A nanobody on the strand and helices of a nucleotidyltransferase domain

The most distinctive residue of this site is an arginine near the end of a target strand, because three separate parts of the starting binder meet it. The target is a nucleotidyltransferase domain-containing protein from an Actinomycetes bacterium, and the binder is a nanobody, which makes most of its contacts through three loops, CDR1 to CDR3. Every structure and every outcome here is computed; nothing was measured.

Target sequence: MAVREKYRGIARLPADWRERLTELPSVCAEHGVDLLYLFGSAARMLEGEGIPEDLDLAYVAAPRSDFFGFAQALSRVLRSDRVDLVDLDAASPVFAFEVVRTGRLLYRRSVERENAFELALTGRYRDEVVRLRRWAGWRTGGERCGPA

Starting binder sequence: QVQLVESGGGLVQAGGSLRLSCAVSGRTPVNNARGWFRQAPGKEREFVATILWIGGKTLYADSVKGRFTISRDTAKNMVFLQMNSLKIEDTALYYCAVHEPVGRLRPMSPEDDLYWGQGTQVTVSS

Predicted starting complex, target first:
């Protein structure tokens, strides 16, 4: 994790940041958010001690969610602007897969919704990996198939 | 799929101690509460204790306060109920439960949207 220059001059996260996570499910419900994940350094220290530099949050929402409205509500409940929020449907499949694989689930609307998203993401991930391998093979001058 | 398996029940003399364990399998949000209920024959399930998974704050029914201790092992995804100074009135089928989402610490209710185990029998003899 890299220290973010964008938080320079912004007060640190409150010492009770872990307890404030318990308030996030209601914010999700109010904003049509179906899934919420914690990732990054905060996720790694969740059971430990200390205050991370920021909270990295990633979400999946119903169609037409309000990103900025949700971000503002999260900042208010967390009492901090040190919140980095990612829309997993807009993120690359590789990044989203890593968040789901290594992150900590904070909220789900239902087991069924979580399963549906993660199954679809696995497909998107495999397609992206295939695309990246073709790109890498083309650049390295491996076996060239040439224009057909 | 969330599954809960209780263990550690049995027969114990009044004044004795017993420790219940509950293993949770399947993925749950880390924002959950876990707890214990009990049901004596002919009675409704009653709340015994709850613990918030993040932070570990606890809450007890008045009838067990000072005698029972709920605890958790986050690495093993387990919750425990240490029962001391057992009374005949503690005889019941003890259920582990998981509540998600959780907002604040409060007594769990059977009407909450809970995941349940099948229960473990505790019998206290004189």

Residues are numbered sequentially along each chain. The arginine is target Arg108. In the starting model, binder Arg27 (CDR1) gives it a backbone hydrogen bond and reaches target Glu114 and Glu118 with its charge, Pro29 (CDR1) packs against it, and Glu100 (CDR3) forms a salt bridge with it. Around it lie the strand residues Arg104 to Tyr107, and a helical patch that includes Leu21, Thr22 and Pro25. Each mutant below is compared with the current lead, which at first is the starting design.

Problem: Take Asn31→Lys/Glu100→Gln, one substitution in CDR1 and one in CDR3. What happens when one position gains a charge and the other loses one?

Solution: The mutant ranks far lower, and the lead stays. Asn31 had packed on target Leu106 and used its side chain to hydrogen-bond the backbones of Leu21 and Leu106, while Glu100 held Arg108 by a salt bridge. The model no longer places the mutant reliably, so there are no new contacts to read. Neutral glutamine cannot form that salt bridge, a likely part of the loss, though lysine may share the blame.

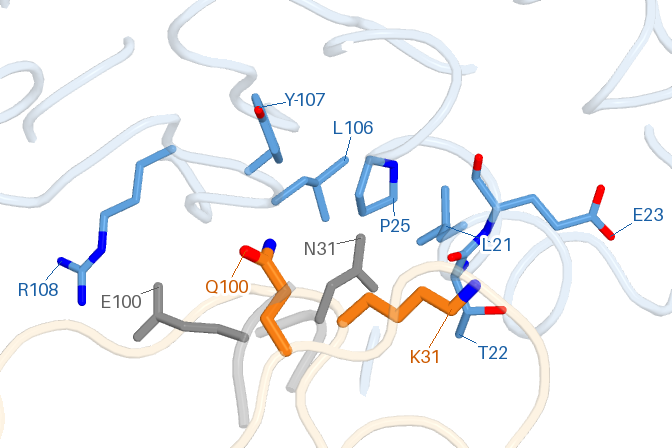
Close-up of Asn31→Lys/Glu100→Gln laid onto the earlier pose, with the old side chains gray, the new ones orange and target residues including Leu21, Leu106 and Arg108 blue. Only one of the repeated predictions is pictured each time, with dashes for its possible hydrogen bonds; a bond that most other predictions lack is treated as absent in the text.

Problem: Now Thr28→Asp/Asn31→Phe/Tyr115→Phe, two substitutions in CDR1 and one late in CDR3. Can position 31 take a large aromatic ring?

Solution: This mutant is predicted to be strongly harmful and is dropped. Thr28 and Tyr115 had only grazed Arg108, with Tyr115 also near Val111, so Asn31 had the most to lose: its packing on Leu106 and its two hydrogen bonds. Phenylalanine's side chain can make no such bonds, and it is much bulkier, which may be why the pose dissolves. The three changes cannot be separated.

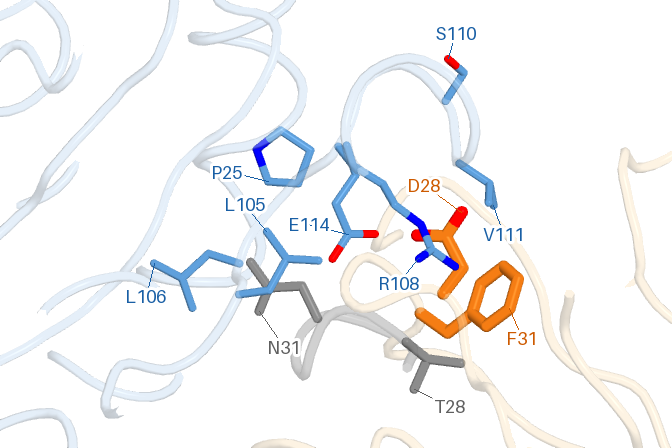
Close-up of Thr28→Asp/Asn31→Phe laid onto the earlier pose, near target Leu106, Arg108 and Glu114.

Problem: Consider Pro29→Leu/Pro101→Gly, which removes a proline from CDR1 and another from CDR3. Does leucine replace the first, and can the second go without a side chain?

Solution: The mutant ranks far lower, so both prolines remain. Pro29 had packed on target Leu105, Leu106 and Arg108, and Pro101 on Pro25. No dependable placement survives. Glycine has no side chain to rest on Pro25, which may contribute; leucine is as nonpolar as proline, so polarity does not explain a failure at position 29.

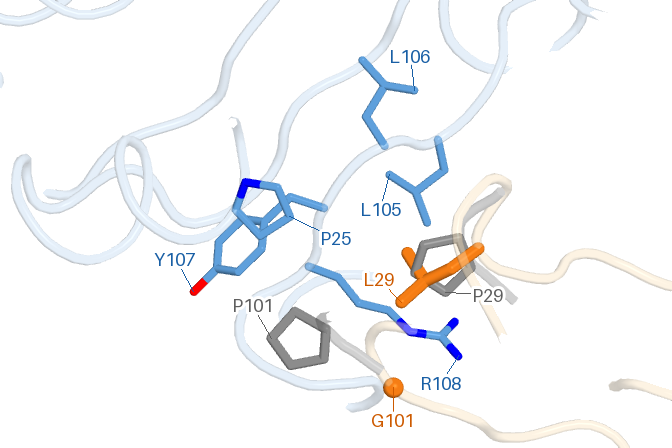
Close-up of Pro29→Leu/Pro101→Gly, with target Pro25, Leu105, Leu106 and Arg108.

Problem: Next comes Val30→Glu/Asn31→Val, on neighbouring CDR1 residues. One gains a negative charge and the other becomes greasy. Does the strand accept the exchange?

Solution: It does: the mutant ranks higher and becomes the current lead. Val30 had packed on Leu46 and Arg104 and paired backbone to backbone with Leu105. Glu30 keeps all of that, adds packing on Leu106 and forms a salt bridge with Arg104, although it sits near the like-charged Glu47. Val31 gives up asparagine's side-chain hydrogen bonds, packs on Thr22, Pro25 and Leu106, and pairs its backbone with Leu106. Opposite charges meeting at Arg104 probably help, but the two changes arrive together.

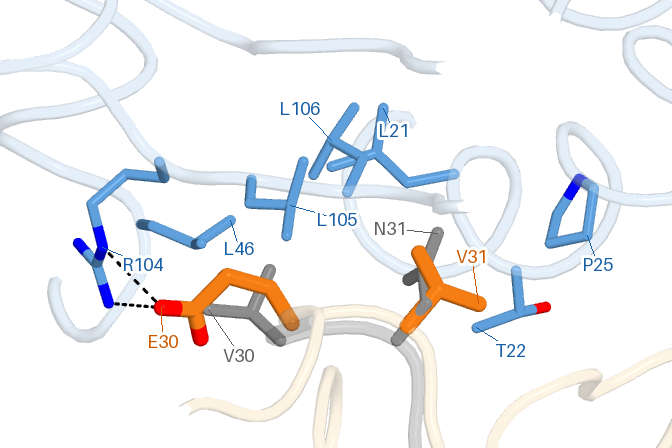
Close-up of Val30→Glu/Asn31→Val, with target Pro25, Leu46, Arg104 and Leu106.

Problem: From this lead, Pro29→Val/Val31→Lys alters two CDR1 positions. Will a branched side chain serve at 29, and a charged one at 31?

Solution: The computed answer is a firm no; the mutant ranks far lower and the lead is unchanged. Pro29 had packed on Leu105 and Arg108, and Val31 on Thr22, Pro25 and Leu106. The interface can no longer be modelled with confidence. Lysine would put a charge where valine met mostly nonpolar surface, a plausible cause, but valine at 29 may matter as much.

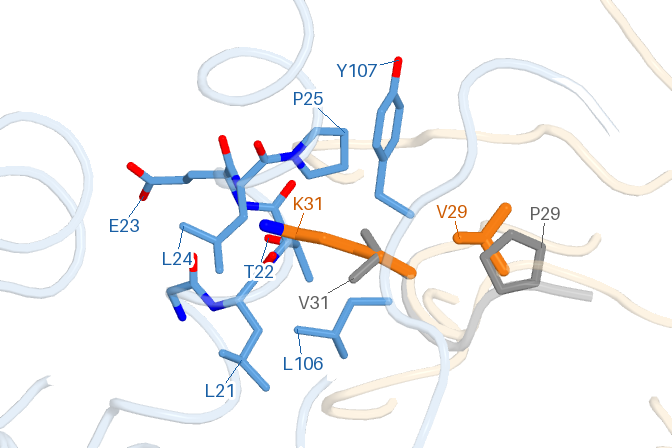
Close-up of Pro29→Val/Val31→Lys laid onto the earlier pose, with target Thr22, Pro25 and Leu106.

Problem: Val31→Thr/Leu52→Tyr touches CDR1 and CDR2. What do a hydroxyl at 31 and an aromatic ring at 52 bring?

Solution: Together they are predicted to be helpful, and both are carried forward. Thr31 keeps valine's packing on Thr22, Pro25 and Leu106, and its side chain now hydrogen-bonds the backbone of Leu106, replacing the backbone pairing. Leu52 had no steady contact; Tyr52 packs on Thr22. The larger aromatic side chain probably reaches what leucine did not. Nearby, Pro29 regains Leu106 while Glu30 loses it.

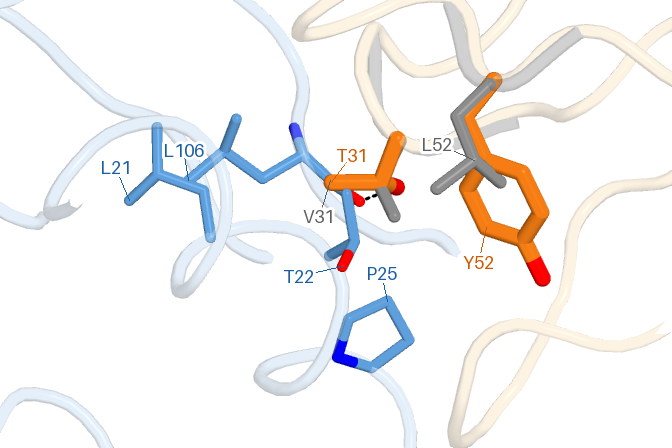
Close-up of Val31→Thr/Leu52→Tyr, with target Leu21, Thr22, Pro25 and Leu106.

Problem: Thr31→Ser/Pro101→Val trims one side chain in CDR1 and swaps another in CDR3. Is the hydroxyl at 31 enough by itself?

Solution: The mutant ranks lower, though without collapse, and the lead stands. Ser31 still packs on Pro25 and Leu106 but loses Thr22, and its hydrogen bond moves from the backbone of Leu106 to that of Leu21. Val101 leaves a slight touch on Pro25 to pack on Tyr107. Val102 gains Thr22, while Glu100 stops packing on Arg108. Serine is smaller than threonine, which may explain the lost packing, but the blame cannot be divided.

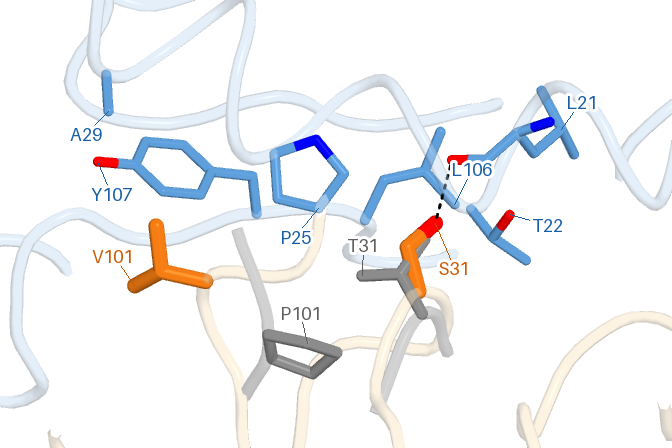
Close-up of Thr31→Ser/Pro101→Val, with target Thr22, Pro25, Leu106 and Tyr107.

Problem: In CDR3, Pro101→Glu/Arg104→Leu adds a negative charge and removes a positive one. Does the loop tolerate this?

Solution: It ranks far lower and is discarded. The old contacts were faint, Pro101 near Pro25 and Arg104 near Glu23, yet the confident pose is gone. Such small contacts do not account for so large a drop.

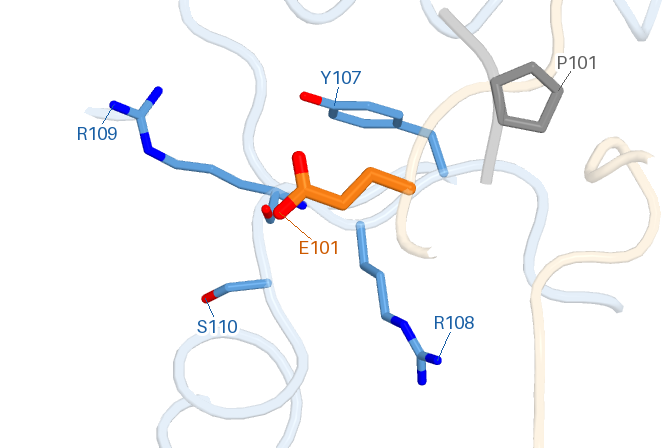
Close-up of Pro101→Glu laid onto the earlier pose, with target Tyr107, Arg108 and Arg109.

Problem: Pro29→Ser/Tyr52→Glu places a small polar residue in CDR1 and an acid in CDR2. Can either stand in for the residue it replaces?

Solution: The pair is predicted to be severely harmful, and the lead is kept. Pro29 had packed on Leu105, Leu106 and Arg108, and Tyr52 on Thr22; neither contact can be traced in the mutant. Serine offers less nonpolar surface to the leucines, one possible reason, with glutamate's share unknown.

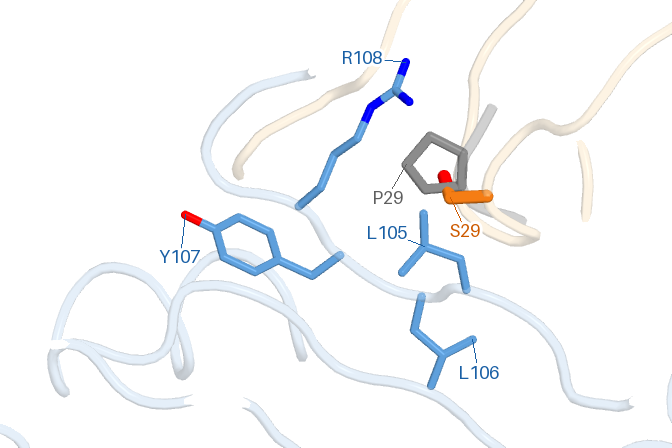
Close-up of Pro29→Ser, with target Leu105, Leu106 and Arg108.

Problem: Pro29→Ile/Ile54→Thr/Gly103→Ile spreads across all three loops. Does a greasy residue at 29 do better with these partners?

Solution: No; the mutant ranks far lower and nothing is carried forward. Pro29 had held Leu105, Leu106 and Arg108, Ile54 had packed on Arg18, Leu21 and Leu46, and Gly103 had lightly met Ser26. All become uncertain. Threonine is smaller and more polar than isoleucine, and isoleucine far larger than glycine, so any of the three could be responsible.

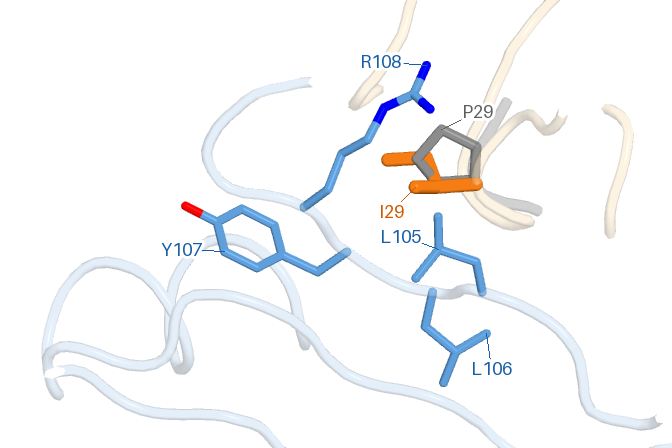
Close-up of Pro29→Ile, with target Leu105, Leu106, Tyr107 and Arg108.

Problem: Arg27→Lys/Val102→Asn keeps the charge in CDR1 but makes a CDR3 residue polar. Is one positive side chain as good as another?

Solution: The mutant ranks lower, and the lead holds. Lys27 preserves the backbone hydrogen bond to Arg108, the packing on Leu105 and the salt bridge with Glu114, and even adds one with Glu118. Asn102 swaps slight touches on Pro25, Ala29 and Tyr107 for one on Ser26, and Glu100 no longer packs on Arg108. Position 27 looks intact, so its contacts do not explain the decline.

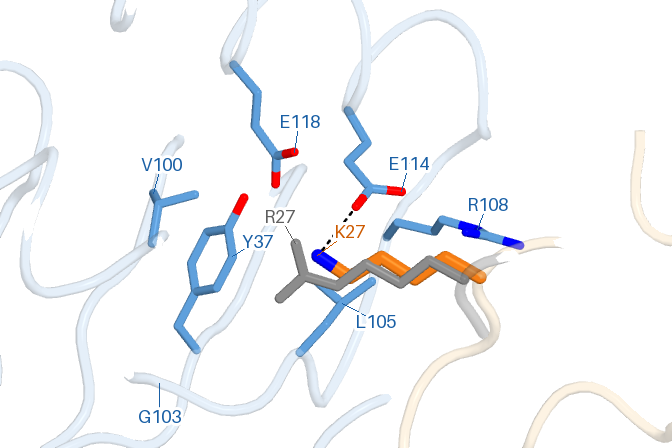
Close-up of Arg27→Lys, with target Leu105, Arg108, Glu114 and Glu118.

Problem: Thr28→Leu/Thr31→Val/Arg104→Tyr changes two CDR1 residues and one in CDR3. What if valine returns to 31 alongside a new aromatic ring?

Solution: The mutant ranks higher and becomes the current lead with all three substitutions. Leu28, like Thr28, merely grazes Arg108. Val31 keeps the packing on Thr22, Pro25 and Leu106 and trades the side-chain hydrogen bond for backbone pairing with Leu106. Tyr104 packs on Ser26, where Arg104 had only brushed Glu23. Glu30 recovers Leu106, and Val102 gains a backbone hydrogen bond to Tyr107. Tyrosine's broad ring may favor the new packing, but no single change earns the credit.

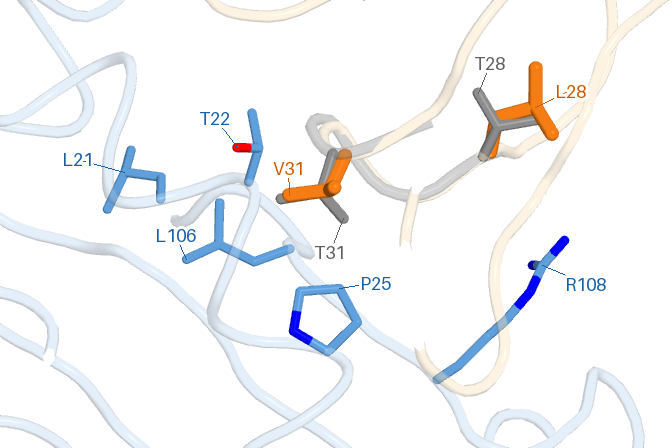
Close-up of Thr28→Leu/Thr31→Val, with target Thr22, Pro25, Leu106 and Arg108.

Problem: Glu30→Met/Gly55→Arg removes a charge from CDR1 and adds one in CDR2. Can a salt bridge in one loop pay for another?

Solution: Not by this prediction: the mutant ranks far lower. Met30 keeps its packing on Leu46 and Arg104 and its backbone pairing with Leu105, but loses the salt bridge with Arg104 and the contact with Leu106. Arg55 gains a salt bridge with Glu19, and Val31 loses its backbone pairing with Leu106. Uncharged methionine cannot answer Arg104's charge, a likely part of the cost.

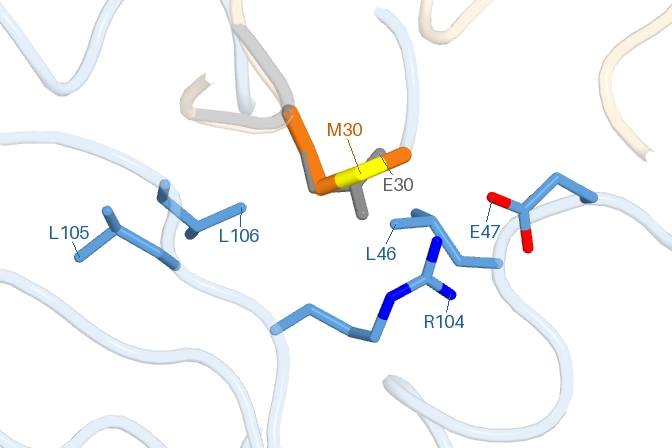
Close-up of Glu30→Met, with target Leu46, Glu47, Arg104 and Leu106.

Problem: Pro29→Asp/Pro101→Phe replaces both loop prolines, one with an acid and one with a large ring. Does either site accept the change?

Solution: The mutant ranks far lower, leaving the lead in place. Pro29 had packed on Leu105, Leu106, Tyr107 and Arg108, and Pro101 on Pro25, but no trustworthy pose remains. A charge facing two leucines is probably unfavorable, even with Arg108 nearby; the effect of phenylalanine cannot be isolated.

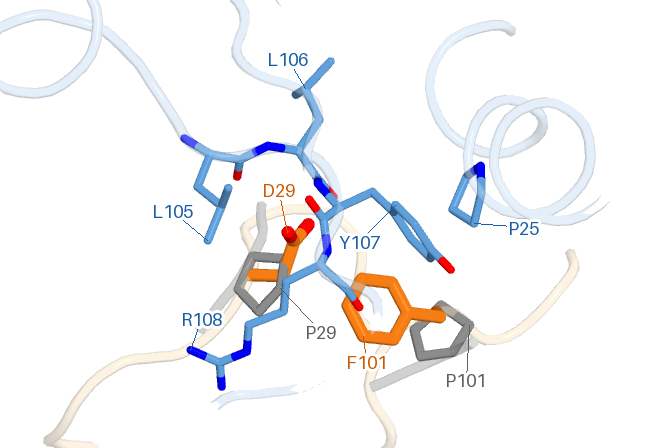
Close-up of Pro29→Asp/Pro101→Phe laid onto the earlier pose, with target Pro25, Leu105, Leu106 and Arg108.

Problem: Pro29→Met/Pro101→Asp reverses the theme, with the greasy residue in CDR1 and the acid in CDR3. Does that arrangement work?

Solution: It too is predicted to be strongly harmful, and the lead survives. The same proline contacts, on the strand and on Pro25, can no longer be placed. Methionine is nonpolar, so polarity cannot explain a loss at 29; an acid beside nonpolar Pro25 may contribute.

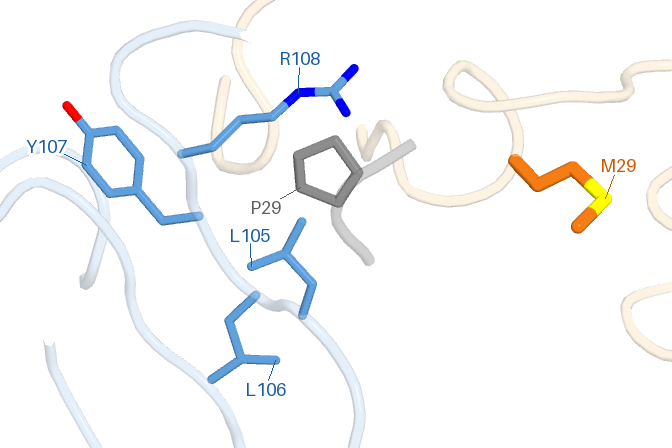
Close-up of Pro29→Met laid onto the earlier pose, with target Leu105, Leu106, Tyr107 and Arg108.

The best design overall is therefore the lead carrying Thr28→Leu/Val30→Glu/Asn31→Val/Leu52→Tyr/Arg104→Tyr. It ranks far higher than the start, and its interface is modelled with confidence.

Final binder sequence: QVQLVESGGGLVQAGGSLRLSCAVSGRLPEVNARGWFRQAPGKEREFVATIYWIGGKTLYADSVKGRFTISRDTAKNMVFLQMNSLKIEDTALYYCAVHEPVGYLRPMSPEDDLYWGQGTQVTVSS

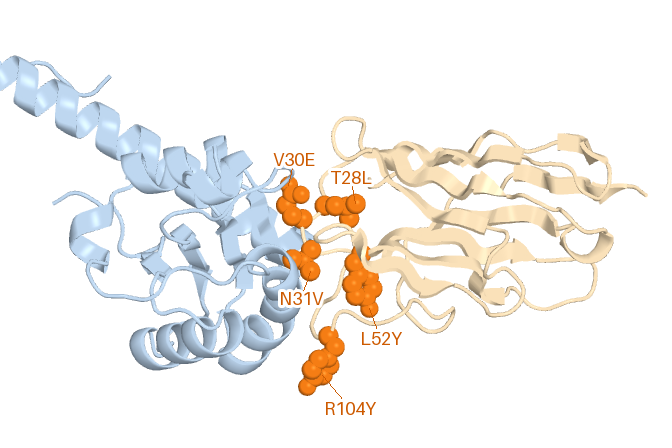
The whole final complex, target pale blue and binder pale orange, with the side chains that differ from the start as orange spheres.

What, then, does this target want from a binder? The predictions favor a CDR1 that lies along the strand from Arg104 to Arg108. Position 27 suits a positive side chain facing Glu114, with arginine kept and lysine unresolved. Position 29 favors proline: leucine, valine, serine, isoleucine, aspartate and methionine all accompany large drops, though never alone. Position 30 favors glutamate, which can meet Arg104. Position 31 favors a mid-sized side chain, valine or threonine, against Thr22, Pro25 and Leu106; lysine and phenylalanine coincide with large losses, serine with a smaller one.

In CDR2, isoleucine at 54 covers Arg18 and Leu21, and tyrosine at 52 arrives with a gain, while glutamate there arrives with a loss. In CDR3, an acid at 100 answers Arg108, proline at 101 rests on Pro25, and tyrosine at 104 packs on Ser26. Every replacement of Pro101 comes with a lower ranking, again always in company. The predictions advise against stray charges beside the nonpolar patch and against giving up the salt bridges to Arg104 and Arg108.